# Designing a minibinder against ATG12

The target is the ubiquitin-like protein ATG12 from Demospongiae.

Target sequence: MASSTELSSVASPNPSESDDKIVLSLRAAGNAPQLKHKKFAVEKDRSVAWVVQWLCQKLKIEEGETMFVYVQQAFAPPLDTDLETLYKNYGTGDKLVLTYCKTQAWG

Starting binder sequence: SNNSNGMGQTPRIMLENIQDQLREDRAKGLSPRIIRRLFRLARRAMRAYRRGDRRTLLRLLYRMRRLAKKLSRNALEMVEELIYAVEN

The two are predicted to dock like this:
């Protein structure tokens, strides 16, 4: 069987996979609602605060409720941290895993 | 600026989300035969996507749609979303 040895063909043009984006993998913890789609391409200059706002809108979190985001199972990054910085320091493979929770899930 | 969907999905990411859904359906005890076939088709679809073979990708996705109809509403909806993204 002939097989291609060229793996770099994944360079096909797909704007959502461009250098200005990263892939988030979003995991619910505690009593947070599950997302139907857990993985997304996001502009890498977005902040953690932006992700929190997006989650609240998507999950219909009410005004008296809170949403916390932390890197994997370790810590909550400052809200003004950009996703590129988090990816460089905490990414795994081609993804950055973020865990979200309505309460302080690390507790 | 306030595009509420600043989070996108490429066809690769959509295929990965379909595989996540198949794992959930498997955990719920839904048809293992259909799920095994869908995983095989999803892997083939991923390879077709990576080599830029749009025609083969669509053909595989149409087969996936027929099977997903027999499995779960969420799996079907996710496959249909991907077909729409690839066609448009």
């Amino acid at each position: 069987m002939a097989s291609s040895t060229e793996l770099s063909s994944v360079a096909s043009p797909n704007p959502s996979e461009s250098d200005d984006k990263i892939v988030l993998s979003l995991r619910a913890a505690g009593n947070a609602p599950q997302l139907k789609h857990k993985k997304f391409a996001v502009e890498k200059d977005r902040s953690v605060a932006w992700v929190v706002q997006w989650l609240c809108q998507k999950l219909k979190i009410e005004e008296g409720e809170t949403m916390f985001v932390y890197v994997q199972q370790a810590f909550a990054p400052p809200l003004d941290t950009d996703l590129e910085t988090l990816y460089k320091n905490y990414g795994t493979g081609d993804k950055l895993v973020l865990t979200y929770c309505k309460t302080q899930a690390w507790g | 600026s306030n595009n509420s969907n600043g989070m996108g999905q490429t066809p690769r990411i959509m295929l990965e989300n379909i595989q996540d859904q198949l794992r959930e359906d498997r955990a719920k005890g839904l048809s293992p035969r259909i799920i095994r076939r869908l995983f095989r088709l999803a892997r083939r679809a991923m390879r077709a996507y990576r080599r830029g073979d749009r025609r083969t990708l669509l053909r595989l996705l149409y087969r996936m749609r027929r099977l997903a109809k027999k499995l779960s509403r969420n799996a079907l909806e996710m496959v249909e979303e991907l077909i729409y993204a690839v066609e448009n």

All structures and binding changes described here are computational predictions, not experimental observations.

## Step 1: Asn17 to Leu

The first swap is Asn17 to Leu, in the binder's first helix. The asparagine rests against target His37 and Lys39 and hydrogen-bonds to the backbone of Lys38 and Lys39.

The swap is predicted to diminish binding sharply, so the starting design remains the reference, the best design so far. The variant cannot be placed reliably on the target. Leucine's side chain cannot form hydrogen bonds, which probably removes an anchor.

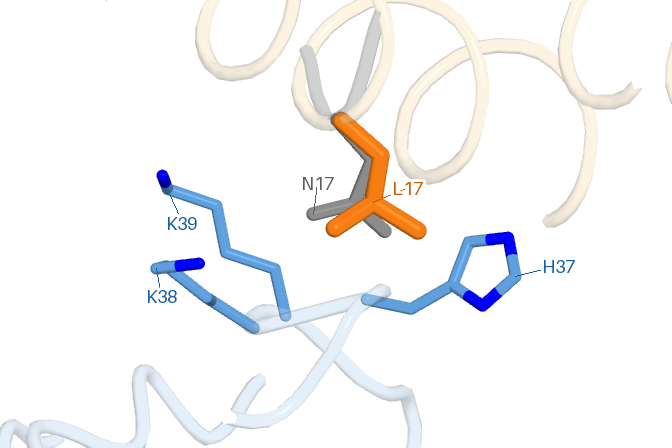
Asn17 to Leu, overlaid on the earlier pose, with the old side chain gray, the new one orange, and target His37, Lys38 and Lys39 blue. Throughout, dashed lines are the polar contacts of just the one model drawn; only those that persist from model to model count as bonds in the text.

## Step 2: Glu81 to Asp

In the binder's fourth helix, Glu81 forms a salt bridge with target Lys36 and a hydrogen bond with His37. Here it becomes Asp.

This is expected to reduce affinity, and Glu81 stays. Asp81 makes no lasting contact with the target. It has the same charge but is one carbon shorter, so the likely problem is reach.

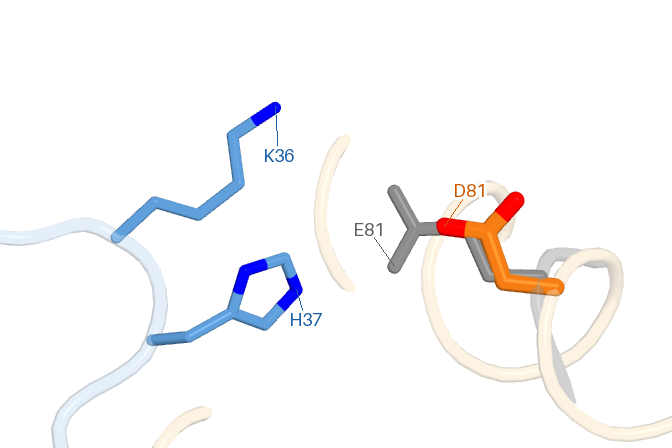
Glu81 to Asp, beside target Lys36 and His37.

## Step 3: Gln9 to Met

Gln9 to Met alters the loop before the binder's first helix, where the glutamine lies against target His37.

The change is predicted to boost binding, and this design becomes the reference. Met9 keeps the His37 contact and also reaches target Phe40. A flexible, nonpolar side chain plausibly suits that aromatic ring better than a polar amide does.

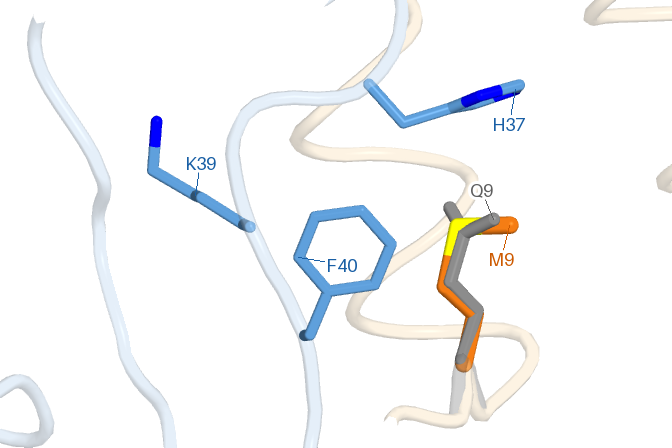
Gln9 to Met, with target His37, Lys39 and Phe40.

## Step 4: Gly8 to Tyr

Next door in the binder loop, the swap is Gly8 to Tyr. The glycine's backbone hydrogen-bonds to the backbone of Ala41, in a target strand.

Tyrosine is expected to enhance affinity, and it joins Met9 in the reference. The backbone bond survives, while the new side chain lies against target Lys21 and Ala41 and hydrogen-bonds to Glu43. The gain probably comes from the ring covering surface that glycine leaves open.

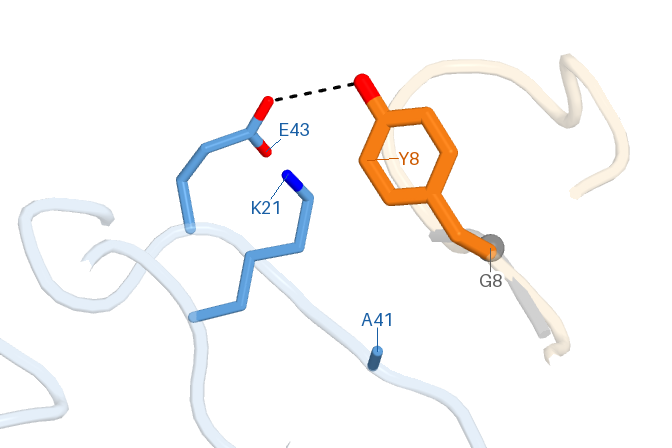
Gly8 to Tyr, with target Lys21, Ala41 and Glu43.

## Step 5: Ile13 to Asp

Ile13, in the binder's first helix, nestles against target Val23, Lys39, Phe40 and Ala41. This step changes it to Asp.

The swap is predicted to diminish binding greatly and is dropped. Asp13 only grazes Val23, Lys39 and Ala41. Elsewhere, binder Met7 loses contact with target Leu24, while binder Glu16 gains contact with target Lys39. A carboxylate is costly to remove from water and is probably a poor match for this largely nonpolar patch.

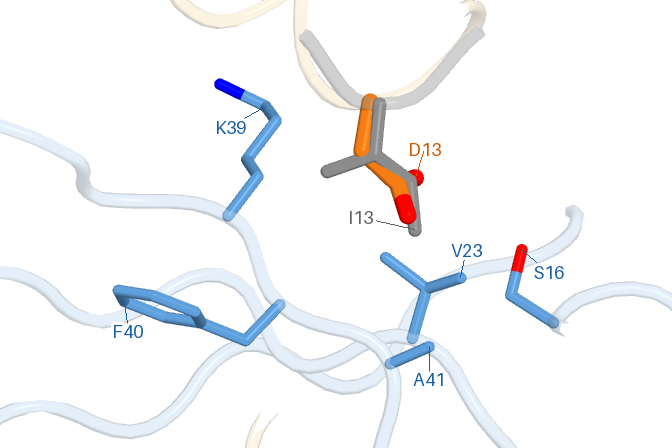
Ile13 to Asp, with target Val23, Lys39, Phe40 and Ala41.

## Step 6: Asn17 to Gln

Asn17 to Gln lengthens the binder side chain that touches target His37 and Lys39 and bonds to the backbone of Lys38 and Lys39.

The extra carbon is expected to reduce affinity substantially, so Asn17 is retained. Gln17 lies against His37, Lys38 and Lys39 but makes no hydrogen bonds to their backbone, and binder Met78 loses contact with target His37. An amide apparently helps only when held at a suitable distance.

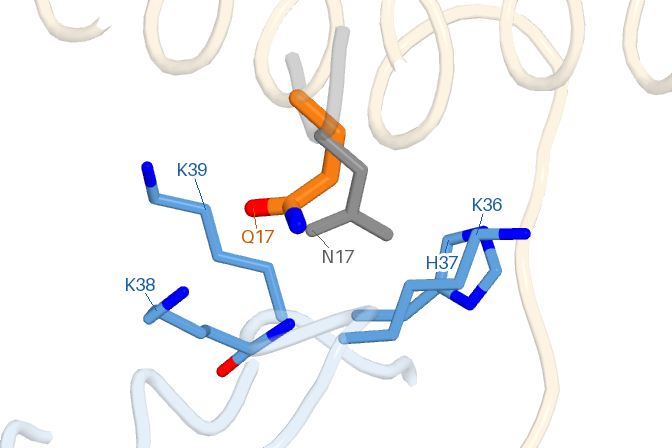
Asn17 to Gln, alongside target Lys36, His37, Lys38 and Lys39.

## Step 7: Tyr49 to Asn

Tyr49 to Asn falls in the binder's second helix. The tyrosine hydrogen-bonds to target Asn14 in the starting design but has no consistent partner in the current reference.

Predicted binding is about the same, and the reference stands. Asn49 finds no stable contact either, suggesting that this position contributes little to the interface.

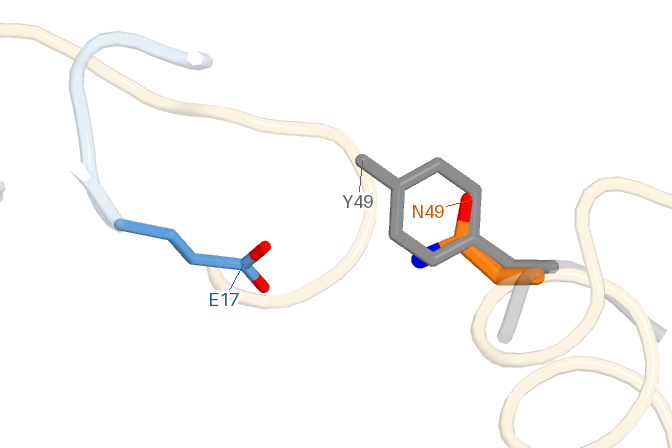
Tyr49 to Asn, shown with target Glu17.

## Step 8: Ile13 to Tyr

Ile13 to Tyr puts an aromatic ring where the binder's isoleucine meets target Val23, Lys39, Phe40 and Ala41.

This swap is predicted to diminish binding severely, and Ile13 stays. Of those contacts, Tyr13 keeps only Val23. Taken with the aspartate result, this suggests that the site needs both nonpolar character and a compact shape.

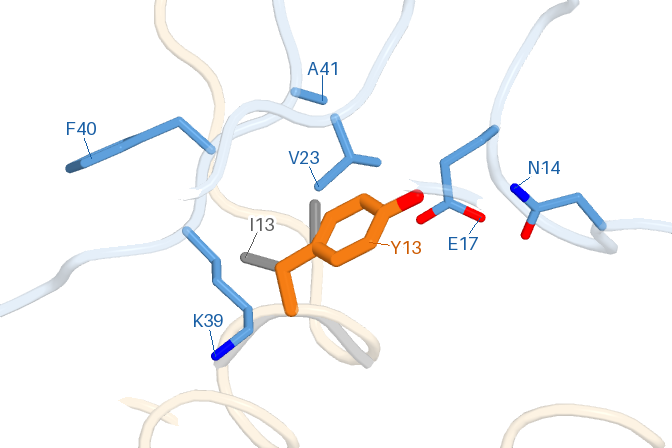
Ile13 to Tyr, with target Val23, Lys39, Phe40 and Ala41.

## Step 9: Tyr49 to Arg

Binder Tyr49, which has no persistent target contact in the reference, now becomes Arg.

Affinity is expected to stay much as it is, and the swap is not kept. Arg49 just brushes target Glu17. Opposite charges attract, but such a glancing encounter with a target loop probably adds little.

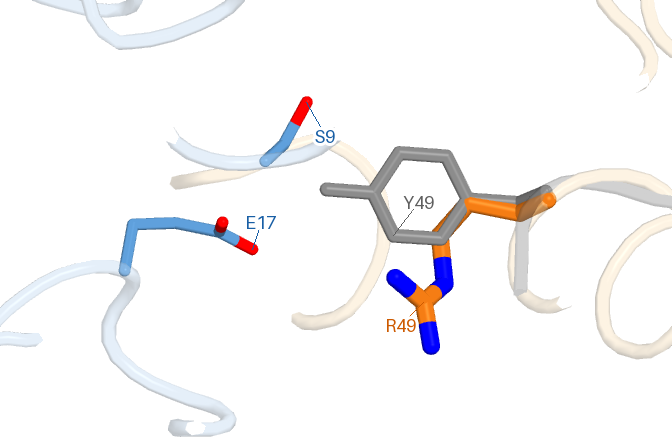
Tyr49 to Arg, with the old binder overlaid on the new pose near target Ser9 and Glu17.

## Step 10: Asn74 to Asp

Asn74 to Asp adds a negative charge to the binder's fourth helix, where the asparagine lightly touches target Lys36.

The prediction is essentially unchanged binding, so Asn74 remains. Asp74 touches Lys36 just as lightly, and binder Glu81 loses its salt bridge to that lysine. That bridge may therefore be dispensable, or the added charge may compensate for it.

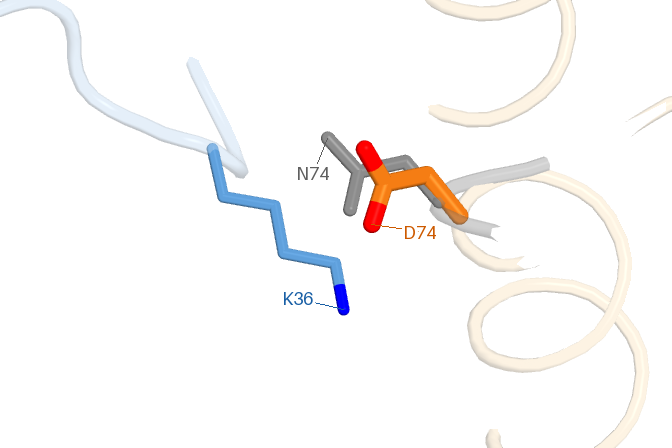
Asn74 to Asp, near target Lys36.

## Step 11: Thr10 to Asn

Thr10, in the binder loop, leans on target Glu17. This step replaces it with Asn.

No clear change in affinity is expected, and the reference keeps Thr10. Asn10 only skims target Asn14, Ser16 and Glu17, so close contact with this target loop seems to matter little.

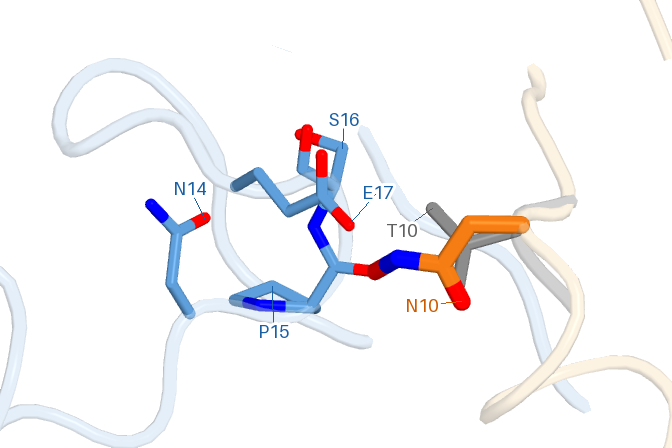
Thr10 to Asn, with target Asn14, Pro15, Ser16 and Glu17.

## Step 12: Arg12 to Glu

Arg12 to Glu reverses a charge in the binder's first helix. The arginine forms salt bridges with target Glu17 and Asp94 and sits near the similarly charged Lys95.

The reversal is predicted to leave binding about level and is not carried forward. Glu12 has no regular target partner. The lost bridges may be worth little in water, or relief of the repulsion from Lys95 may offset their loss.

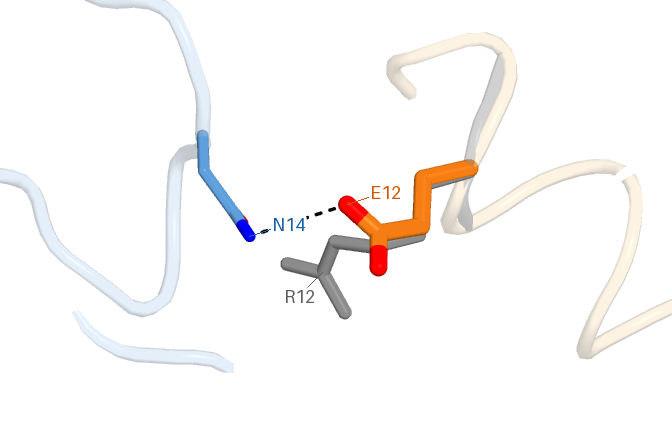
Arg12 to Glu, with the old binder overlaid on the new pose near target Asn14.

## Step 13: Glu24 to Gln

Farther along the same binder helix, Glu24 to Gln neutralizes a residue that forms a salt bridge with target Lys38.

Expected affinity hardly moves, and the reference is unchanged. Gln24 makes only faint contact with target Gln34 and Lys38. This salt bridge, too, appears to contribute little by itself.

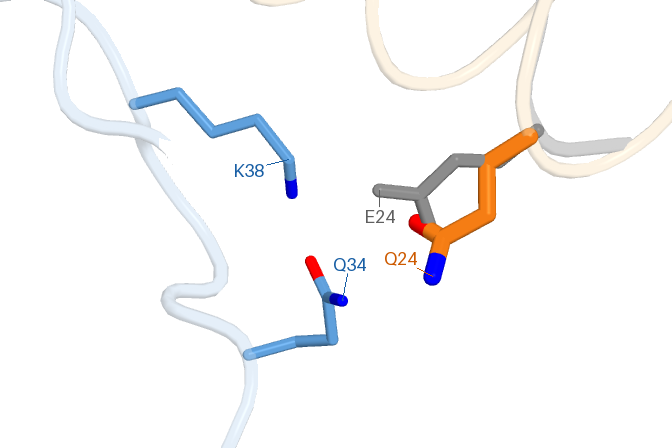
Glu24 to Gln, near target Gln34 and Lys38.

## Step 14: Tyr8 to Phe

Tyr8 to Phe removes a hydroxyl from the binder loop. The tyrosine covers target Lys21 and Ala41, pairs its backbone with Ala41, and hydrogen-bonds to Glu43.

Binding is predicted to hold steady, and Tyr8 stays. Phe8 preserves everything except the bond to Glu43. This supports the inference that the ring, more than its hydroxyl, supplies the advantage over glycine.

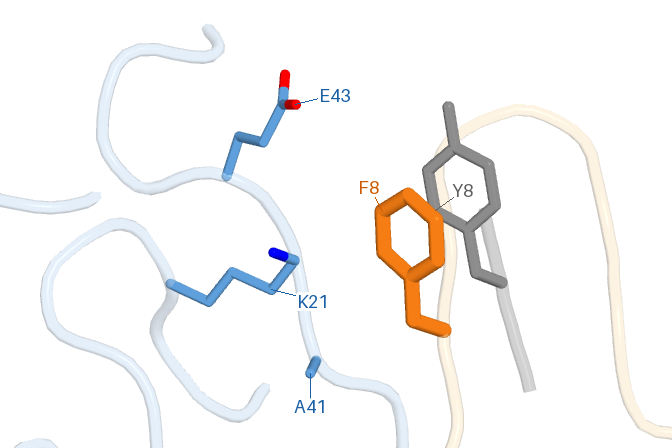
Tyr8 to Phe, with target Lys21, Ala41 and Glu43.

## Step 15: Tyr8 to Trp

Tyr8 to Trp enlarges the binder side chain that contacts target Lys21, Ala41 and Glu43.

The larger ring is expected to give similar affinity and is not adopted. Trp8 keeps the backbone bond and spreads across Lys21, Ala41, Val42 and Glu43, without the hydrogen bond to Glu43. Once an aromatic ring is present, wider coverage seems to bring no net benefit.

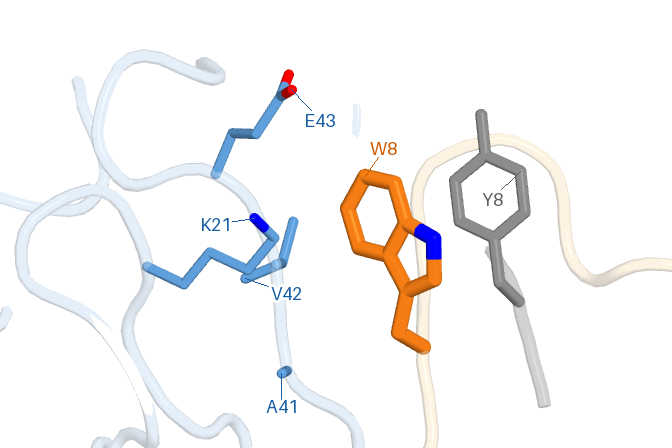
Tyr8 to Trp, with target Lys21, Ala41, Val42 and Glu43.

## Step 16: Asn17 to Glu

Asn17 to Glu places an acid where the binder's asparagine touches target His37 and Lys39 and bonds to the backbone of Lys38 and Lys39.

This is expected to reduce affinity steeply, and the reference keeps Asn17. The new glutamate touches and hydrogen-bonds to His37 and still bonds to the same stretch of backbone. However, the pose shifts: binder Glu24 and Glu77 lose their salt bridges to target Lys38 and Lys36, respectively, and binder Arg12 moves away from target Lys95. The longer side chain probably makes its bonds at the expense of the overall fit.

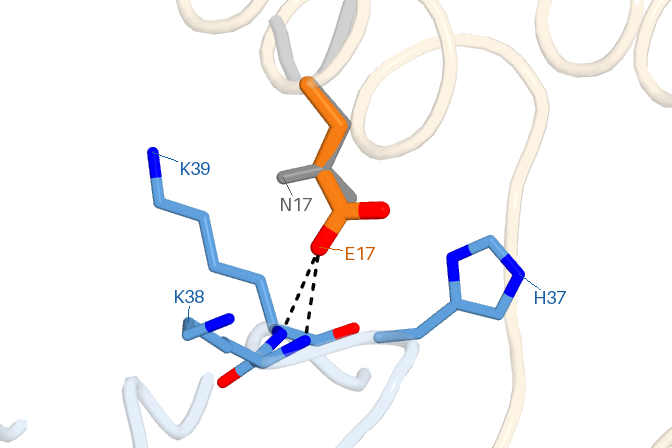
Asn17 to Glu, with the old binder overlaid on the new pose beside target His37, Lys38 and Lys39.

## Step 17: Asn5 to Met

Near the binder's amino terminus, loop residue Asn5 makes marginal contact with target Trp50 and Trp54. Here it becomes Met.

Predicted binding is little altered, so Asn5 remains. Met5 does not settle on the target, which probably explains why its nonpolar character brings no gain. Binder Glu81 also loses its salt bridge to target Lys36, a distant change that the contacts do not explain.

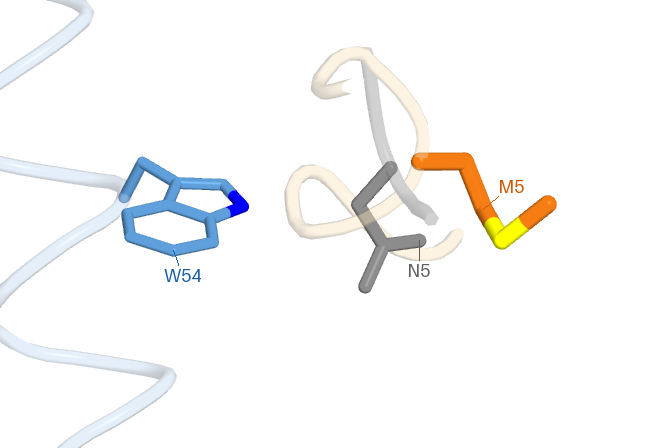
Asn5 to Met, near target Trp54.

## The final design

The best design is the reference from step 4, carrying Gln9 to Met and Gly8 to Tyr. Together, these swaps are predicted to boost binding greatly over the start, and the interface is modelled with confidence.

Final binder sequence: SNNSNGMYMTPRIMLENIQDQLREDRAKGLSPRIIRRLFRLARRAMRAYRRGDRRTLLRLLYRMRRLAKKLSRNALEMVEELIYAVEN

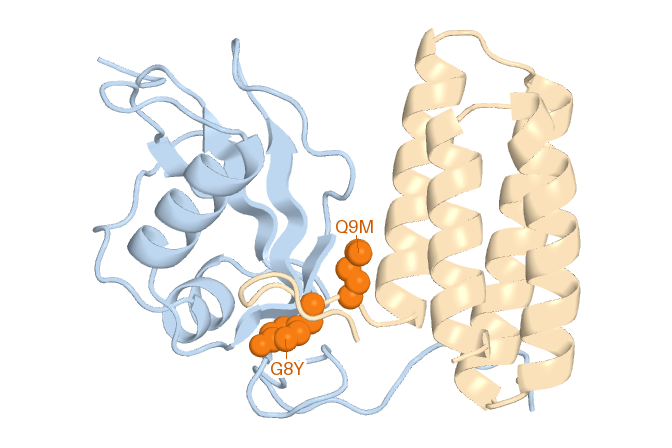
The final complex, with the target pale blue, the binder pale orange, and the changed side chains, Tyr8 and Met9, as orange spheres.

## What this target wants from a binder

The predictions favor a binder loop that pairs its backbone with target Ala41 and covers the surrounding surface. Binder position 8 suits an aromatic ring, with Tyr, Phe and Trp about equal, and position 9 prefers Met to Gln against target His37 and Phe40. Binder Met7 occupies a nonpolar patch formed by target Leu24, Phe40, Val42, Trp50 and Trp54, although no swap tests its contribution.

In the binder's helices, the predictions favor precise fit. Position 13 calls for compact, nonpolar Ile, and position 17 for the short amide of Asn, bonded to the backbone of target Lys38 and Lys39. Position 81 prefers Glu, perhaps for reaching target His37, since its bridge to Lys36 can lapse without a predicted cost.

The swaps tried at binder positions 5, 10, 12, 24, 49 and 74 make little predicted difference, even when they remove salt bridges. The changes to avoid, according to the predictions, are shortening Glu81 and, above all, putting an acid or a bulky ring at position 13 or replacing Asn17 with a nonpolar or longer side chain.